# Antibody Fv variants against a bacterial acyl carrier protein

The target is a bacterial acyl carrier protein, a small acidic protein that carries growing fatty acid chains. The modelled site spans neighbouring helices and their adjoining loops, where hydrophobic side chains lie among acidic ones.

Target sequence: MNTIYEKLKSIITVYLPEDVEVNDITKDSHLMNELNINSAHLVDIVLDIEDEFNIEISNDDIEQMQTVEDAIQAIERKLKD

Starting antibody Fv: VH: EVQLVESGGGLVQPGGSLRLSCAASGFNFYVSAMNWVRQAPGKGLEWVGQIINLGGITTTHYAESVKGRFTISRDDSKNSLYLQMNSLKTEDTAVYYCARLTAGGRAKSYWGQGTTVTVSS VL: DIVMTQTPLSLSVTPGQPASISCKSSQSLLKPNGHNLLNWVLQKPGQSPQRLIYEASNRDSGVPDRFSGSGSGTDFTLKISRVEAEDVGVYYCMQSKDLPTFGQGTKLEIK

Modelled complex:
Amino acid sequence: MNTIYEKLKSIITVYLPEDVEVNDITKDSHLMNELNINSAHLVDIVLDIEDEFNIEISNDDIEQMQTVEDAIQAIERKLKD
Amino acid sequence: EVQLVESGGGLVQPGGSLRLSCAASGFNFYVSAMNWVRQAPGKGLEWVGQIINLGGITTTHYAESVKGRFTISRDDSKNSLYLQMNSLKTEDTAVYYCARLTAGGRAKSYWGQGTTVTVSS
Amino acid sequence: DIVMTQTPLSLSVTPGQPASISCKSSQSLLKPNGHNLLNWVLQKPGQSPQRLIYEASNRDSGVPDRFSGSGSGTDFTLKISRVEAEDVGVYYCMQSKDLPTFGQGTKLEIK
């Protein structure tokens, strides 16, 4: 069984910088400030999320999406719509 | 269906200016990193630059060969990407492609059909 | 900038025979978690480029399984197990660990 969290982690791990390990990721992790993902790669993560879950992420969603938990909640909300 | 359609190419003299446009449809344009890539006649692909809008912050990057002469902009309300080319040189002669280039993962990269710029006296 | 070097620059292959294209990067493209940010792109005659392979070894949807990518770090290979007439074109490796850069291209022809 693949949770939204586990799928999201697999997407994020593609873009982690050399000094951040997969085991460092938690639901409270800040995508840019703690995981050190640059803006170009963060855009690619959003695109991978849209493709994986067959949803559309808006600019408003992105502005409120700072942590992994924020991303999970955005995905859950879009899947219910 | 995804479409990227470039326009605005043409013949221009060295030192001149030209503005290219790219109309996008069929994908989430405003969350995409958009790129210009060019191909000189008989040559390979050369990345020109990229523009990202994220959280209200615009970030641009340029290849060294065009820095200071070319400016990338976008209008997310029109799903459009632009390339302003100033101080053109004969070396800028190429087909210019509008592209969504993804670094990794399953999300697809998309390329337009290209528009031709010829810089010649 | 990360410099991408391809060999050979031109390749002429009898239909049904294999083909192999090498790509070397000036810096490692390997992420600590095992991913390599290396793409292969094909430009068929008269067409726009299209991605074939992402993360060094993953085929995009619709890409035939006769195409395979391998390698890690600084050395990468694209193989076509049996070349077909539709495979003609120019193959580029492109790195995406940093700002994108392309190899010089390898032109594949049928002899």
């Amino acid at each position: 069984m693949n949770t939204i969290y586990e799928k999201l982690k697999s997407i994020i791990t593609v873009y982690l910088p050399e000094d951040v390990e997969v085991n460092d990721i938690t639901k409270d992790s800040h995508l840019m400030n703690e995981l050190n993902i640059n803006s170009a790669h963060l855009v690619d993560i959003v695109l991978d999320i849209e493709d994986e879950f067959n949803i559309e992420i808006s600019n408003d969603d992105i502005e409120q999406m700072q942590t992994v938990e924020d991303a999970i909640q955005a995905i859950e909300r879009k899947l219910k719509d | 269906e995804v479409q990227l359609v470039e326009s605005g190419g043409g013949l221009v003299q060295p030192g001149g200016s030209l503005r290219l446009s790219c109309a996008a449809s069929g994908f989430n344009f405003y969350v995409s990193a958009m790129n210009w890539v060019r191909q000189a006649p008989g040559k390979g692909l050369e990345w020109v630059g990229q523009i990202i809008n994220l959280g209200g912050i615009t970030t641009t990057h340029y290849a060294e060969s065009v820095k200071g002469r070319f400016t990338i902009s976008r209008d997310d309300s029109k799903n459009s990407l632009y390339l302003q080319m100033n101080s053109l040189k004969t070396e800028d002669t190429a087909v210019y492609y509008c592209a969504r280039l993804t670094a990794g993962g399953r999300a697809k990269s998309y390329w337009g059909q290209g528009t031709t710029v010829t810089v010649s006296s | 900038d990360i410099v991408m070097t391809q060999t050979p620059l031109s390749l002429s292959v009898t239909p049904g025979q294999p083909a192999s294209i090498s790509c070397k990067s000036s810096q490692s493209l390997l992420k600590p978690n095992g991913h390599n940010l290396l793409n292969w792109v094909l430009q068929k005659p008269g067409q726009s480029p299209q991605r074939l392979i992402y993360e060094a070894s993953n085929r995009d949807s619709g890409v035939p399984d006769r195409f395979s990518g391998s390698g890690s770090g600084t050395d990468f290979t694209l193989k076509i197990s049996r070349v077909e007439a539709e495979d003609v074109g120019v193959y580029y490796c492109m790195q995406s660990k940093d700002l994108p850069t392309f190899g010089q291209g390898t032109k594949l022809e049928i002899k």

All structures and outcomes described here are computational estimates rather than measurements. Numbering is sequential along each chain and follows no antibody scheme. Binder residues are marked heavy or light, and unmarked residues belong to the target. Each design is compared with the parent sequence, meaning the best design up to that point.

## 1. Light chain, K to M at position 31

Light K31, in CDR-L1, lies against Y15 and hydrogen-bonds to the L16 backbone. Methionine yields a binder that is predicted to grip the target more firmly than the parent sequence, and the mutation is carried forward. Light M31 keeps the Y15 contact without the hydrogen bond, and light L37 also meets Y15. An uncharged, flexible side chain probably suits this aromatic surface better.

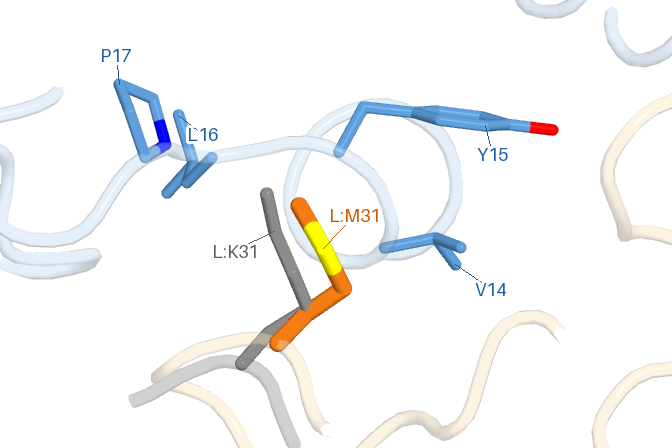
Light K to M at position 31, with the old side chain in gray, the new one in orange and target V14, Y15, L16 and P17 in blue. Throughout, dashed lines are the polar contacts of just the one model drawn; the text counts only contacts that most of the models share.

## 2. Light chain, P to S at position 32

Light P32, in CDR-L1, rests on P17 and E18. The serine variant is predicted to be a far stronger binder and becomes the parent sequence. Light S32 contacts L16 and E18, forms a backbone-to-backbone hydrogen bond with L16 and also bonds to the V20 backbone. Proline has no amide hydrogen, so replacing it plausibly lets the two loops pair through their main chains.

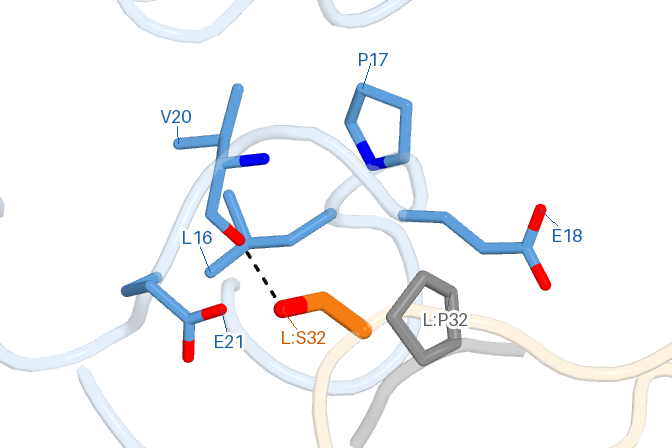
Light P to S at position 32, beside target L16, P17, E18 and V20.

## 3. Light chain, L to Q at position 37

Light L37, in CDR-L1, only grazes V14, Y15 and H41. With glutamine, the binder is expected to grip the target worse, so leucine stays. Light Q37 hydrogen-bonds to the V14 backbone while, among other shifts, light H35 loses its packing against V14. The new bond may not repay the cost of partly burying a polar amide.

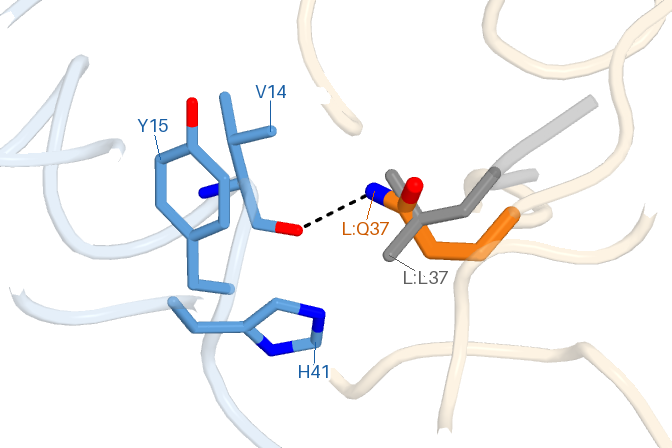
Light L to Q at position 37, with target V14, Y15 and H41.

## 4. Light chain, M to W at position 31

Light M31 sits against Y15. Tryptophan yields a binder modelled to grip far less firmly than the parent sequence, and it is not kept. The indole contacts Y15, L16, P17 and H41, and the residue hydrogen-bonds to the Y15 backbone. These added contacts do not explain the loss, although so large and rigid a ring may strain the fit of the loop.

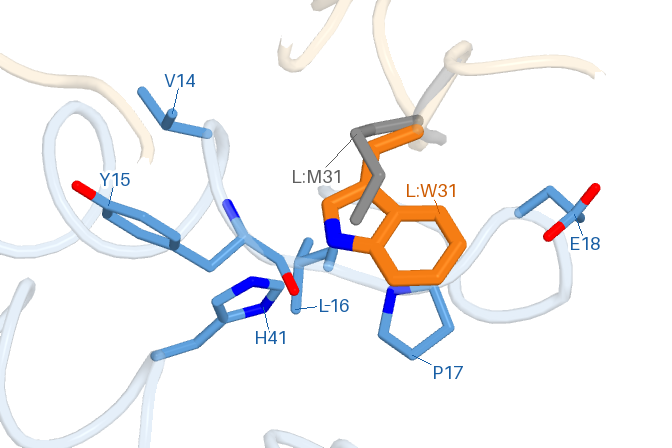
Light M to W at position 31, near target Y15, L16, P17 and H41.

## 5. Heavy chain, G to N at position 104

Heavy G104, in CDR-H3, hydrogen-bonds to Y15 through its backbone. The asparagine variant is computed to be a weaker binder, leaving the parent sequence unchanged. Heavy N104 bonds to Y15 and D48, but the original backbone bond is gone. The loop may depend on glycine's small size or conformational freedom to approach Y15.

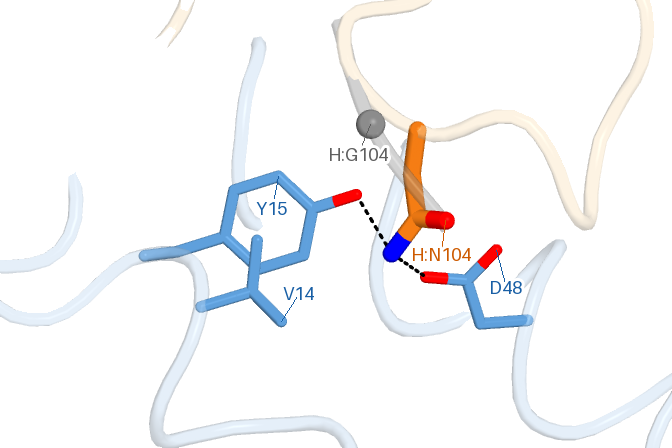
Heavy G to N at position 104, with target V14, Y15 and D48.

## 6. Heavy chain, S to T at position 32

Heavy S32, in CDR-H1, makes marginal contact with V43 and L47. With threonine, the predicted grip is about the same, and serine is retained. Heavy T32 only brushes V43. Other contacts shift, including a new one between heavy A33 and V43, but the added methyl group appears too peripheral to matter.

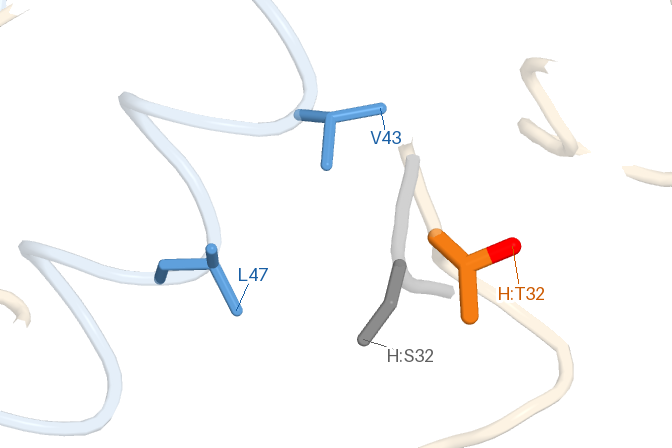
Heavy S to T at position 32, near target V43 and L47.

## 7. Heavy chain, T to V at position 102

Heavy T102, in CDR-H3, lies just within reach of D44 and L47. Valine yields a binder expected to grip about as firmly as the parent sequence, which stands. Heavy V102 makes the same faint contacts, suggesting that the threonine hydroxyl contributes little at the interface.

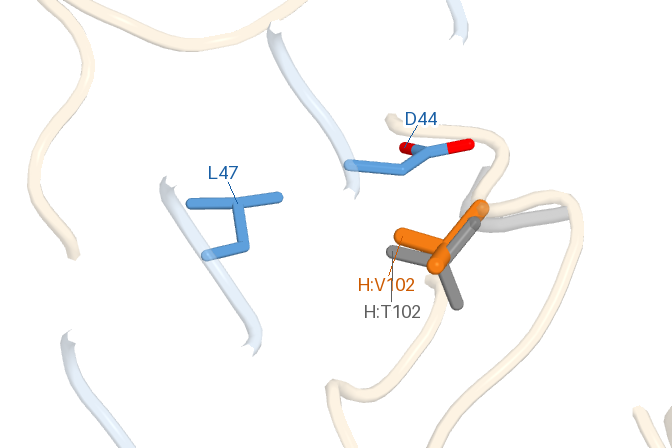
Heavy T to V at position 102, beside target D44 and L47.

## 8. Heavy chain, G to Y at position 104

The parent sequence still has heavy G104 and its backbone bond to Y15. The tyrosine variant is predicted to be a much weaker binder and is dropped. Its complex cannot be modelled reliably, so no new contacts can be assigned. Together with the asparagine result, this suggests that there is little room for a side chain here.

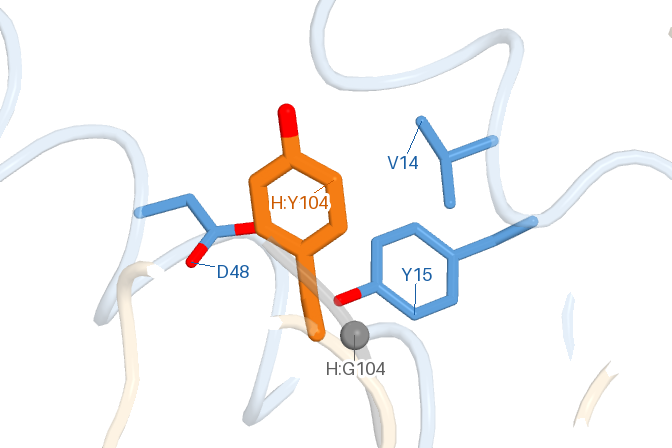
Heavy G to Y at position 104, with target V14, Y15 and D48.

## 9. Light chain, M to Y at position 31

Light M31 has Y15 as its packing partner. With tyrosine, the binder is computed to grip worse, and methionine remains. Light Y31 reaches Y15, L16, P17 and H41, much as tryptophan does. Broader contact again fails to help, perhaps because an aromatic ring cannot adapt to this surface as methionine can.

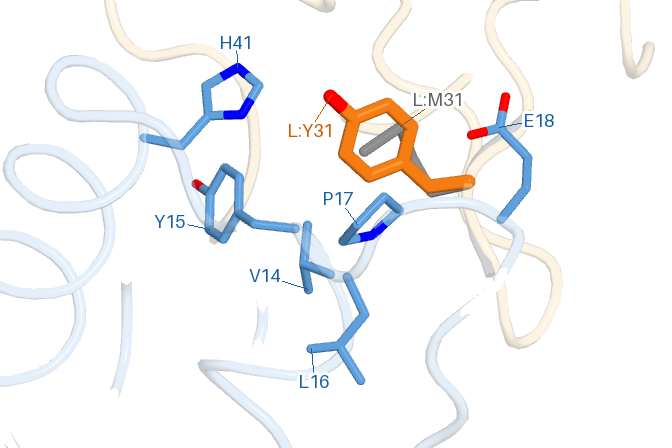
Light M to Y at position 31, near target Y15, L16, P17 and H41.

## 10. Heavy chain, N to R at position 28

Heavy N28, in CDR-H1, touches E56 and hydrogen-bonds to E50 and the I57 backbone. Arginine yields a binder predicted to grip about as firmly as the parent sequence, and it is not adopted. Heavy R28 keeps these partners and forms a salt bridge with E50, while heavy V31 loses I62 and heavy A107 loses its backbone bond to D48. Those losses may offset the bridge, or solvent exposure may limit its value.

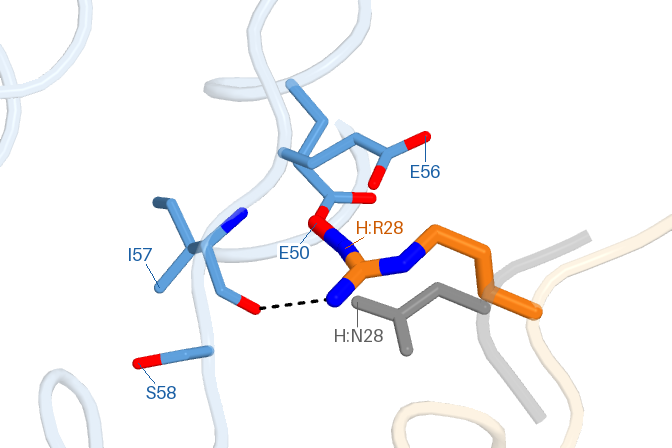
Heavy N to R at position 28, with target E50, E56 and I57.

## 11. Light chain, S to K at position 32

Light S32 bonds to the backbones of L16 and V20 and lies against L16 and E18. The lysine variant is modelled as a similarly effective binder, so serine stays. Light K32 preserves these interactions and adds packing against V20. This fits the idea that main-chain pairing matters more here than the identity of the side chain.

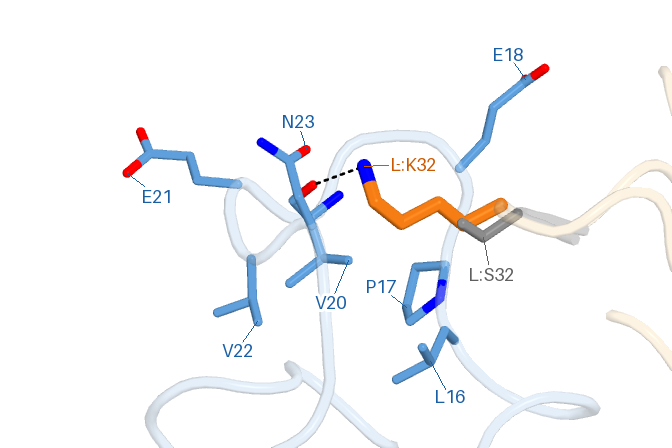
Light S to K at position 32, beside target L16, E18 and V20.

## 12. Light chain, N to G at position 33

Light N33, in CDR-L1, rests against V22 in the parent sequence. With glycine, the binder is predicted to grip better, and the mutation is carried forward. Light G33 only skims T13, L16 and V22. Light M31 gains contact with L16 and heavy I52 with S39, while heavy N28 loses E50 and E56 and heavy A107 loses its bond to D48. These mixed changes offer no clear explanation, but glycine may let CDR-L1 settle with less strain.

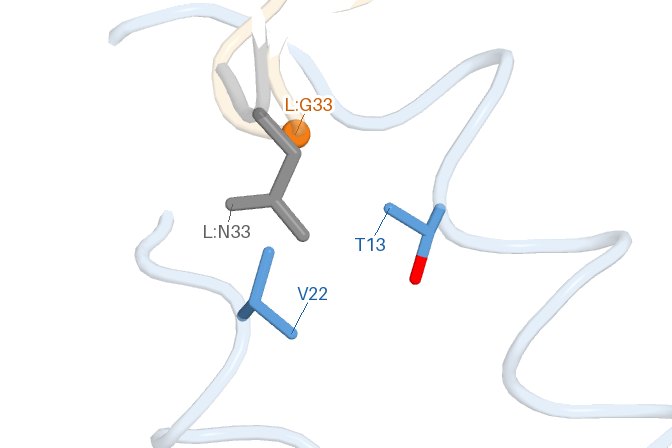
Light N to G at position 33, near target T13 and V22.

## 13. Heavy chain, S to F at position 32

Heavy S32 now makes only a glancing contact with V43. Phenylalanine yields a binder computed to grip about as firmly as the parent sequence, and it is not retained. Despite its size, heavy F32 hardly engages V43, although heavy A33 again meets that residue. As with threonine, the side chain seems to lie largely outside the interface.

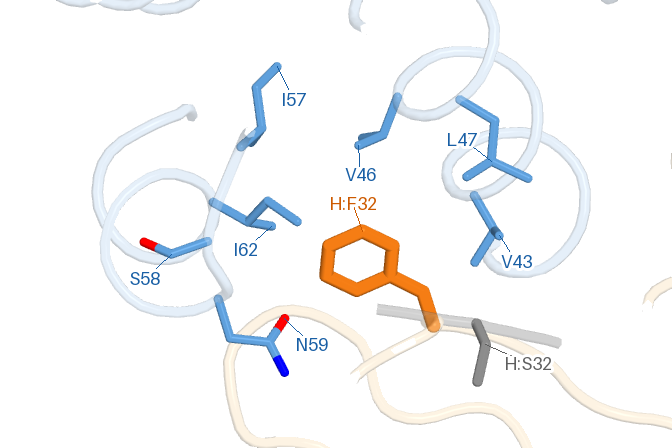
Heavy S to F at position 32, with target V43, V46, L47 and I62.

## 14. Light chain, L to H at position 37

Light L37 sits at the fringe of V14, Y15 and H41. The histidine variant is expected to be a weaker binder, so leucine is kept. Light H37 contacts Y15 and, like glutamine, hydrogen-bonds to the V14 backbone. Both polar replacements fare worse despite that bond, which suggests that leucine's shape or hydrophobicity supports the surrounding loops.

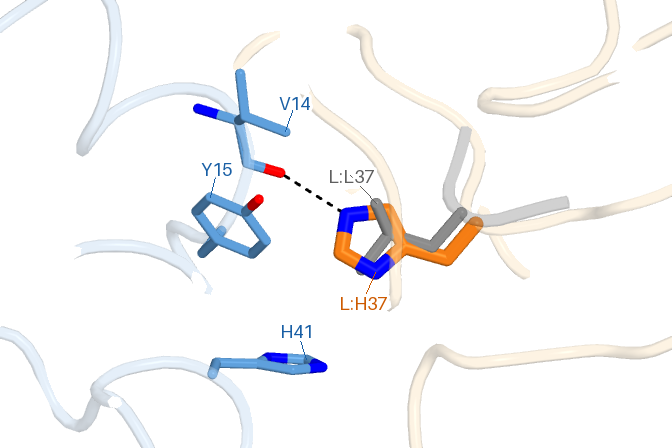
Light L to H at position 37, beside target V14, Y15 and H41.

## 15. Light chain, M to E at position 31

Light M31 now lies against both Y15 and L16. With glutamate, the predicted grip is worse, and the parent sequence stands. Light E31 touches the same residues, so charge is the likelier cause. A carboxylate is costly to bury against nonpolar groups and may also be repelled by nearby E18.

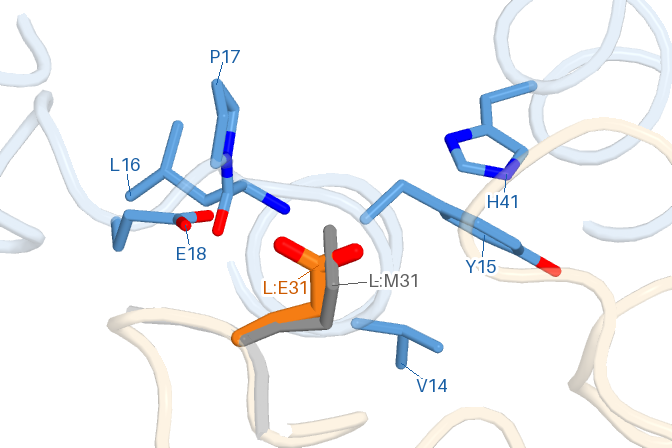
Light M to E at position 31, near target Y15, L16 and E18.

## What the target wants from a binder

The best sequence overall is design 12, which is predicted to bind far more strongly than the starting Fv. It carries three light-chain mutations: K to M at position 31, P to S at position 32 and N to G at position 33.

Final sequence: VH: EVQLVESGGGLVQPGGSLRLSCAASGFNFYVSAMNWVRQAPGKGLEWVGQIINLGGITTTHYAESVKGRFTISRDDSKNSLYLQMNSLKTEDTAVYYCARLTAGGRAKSYWGQGTTVTVSS VL: DIVMTQTPLSLSVTPGQPASISCKSSQSLLMSGGHNLLNWVLQKPGQSPQRLIYEASNRDSGVPDRFSGSGSGTDFTLKISRVEAEDVGVYYCMQSKDLPTFGQGTKLEIK

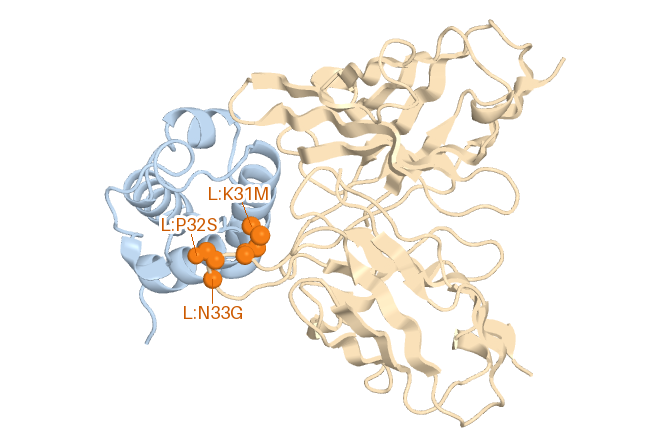
The whole final complex, with the target in pale blue, the binder in pale orange and the side chains that differ from the start as orange spheres.

The predictions favor a CDR-L1 that fits closely along the target from T13 to V20. Light position 31 does best with flexible, nonpolar methionine against Y15 and L16. Light position 32 accepts serine or lysine, both of which pair with the L16 backbone. Glycine is preferred at light position 33 and heavy position 104, and leucine at light position 37.

Unmutated residues complete the modelled interface, although their individual importance is untested. Heavy V31, I52 and L54 provide hydrophobic cover for S39, A40, L42, V46 and I62, and heavy R100 and A107 lie against L47. The backbones of heavy A103 and light S96 bond to D44 and H41, respectively. Light H35 and E55 meet V14, and light K97 forms a salt bridge with E18.

The predictions disfavor charged or aromatic residues at light position 31, proline at light position 32, polar replacements at light position 37 and added bulk at heavy position 104. The mutations tried at heavy positions 28, 32 and 102 make little difference. On this target, backbone fit and suitably sized side chains appear to count for more than extra contacts.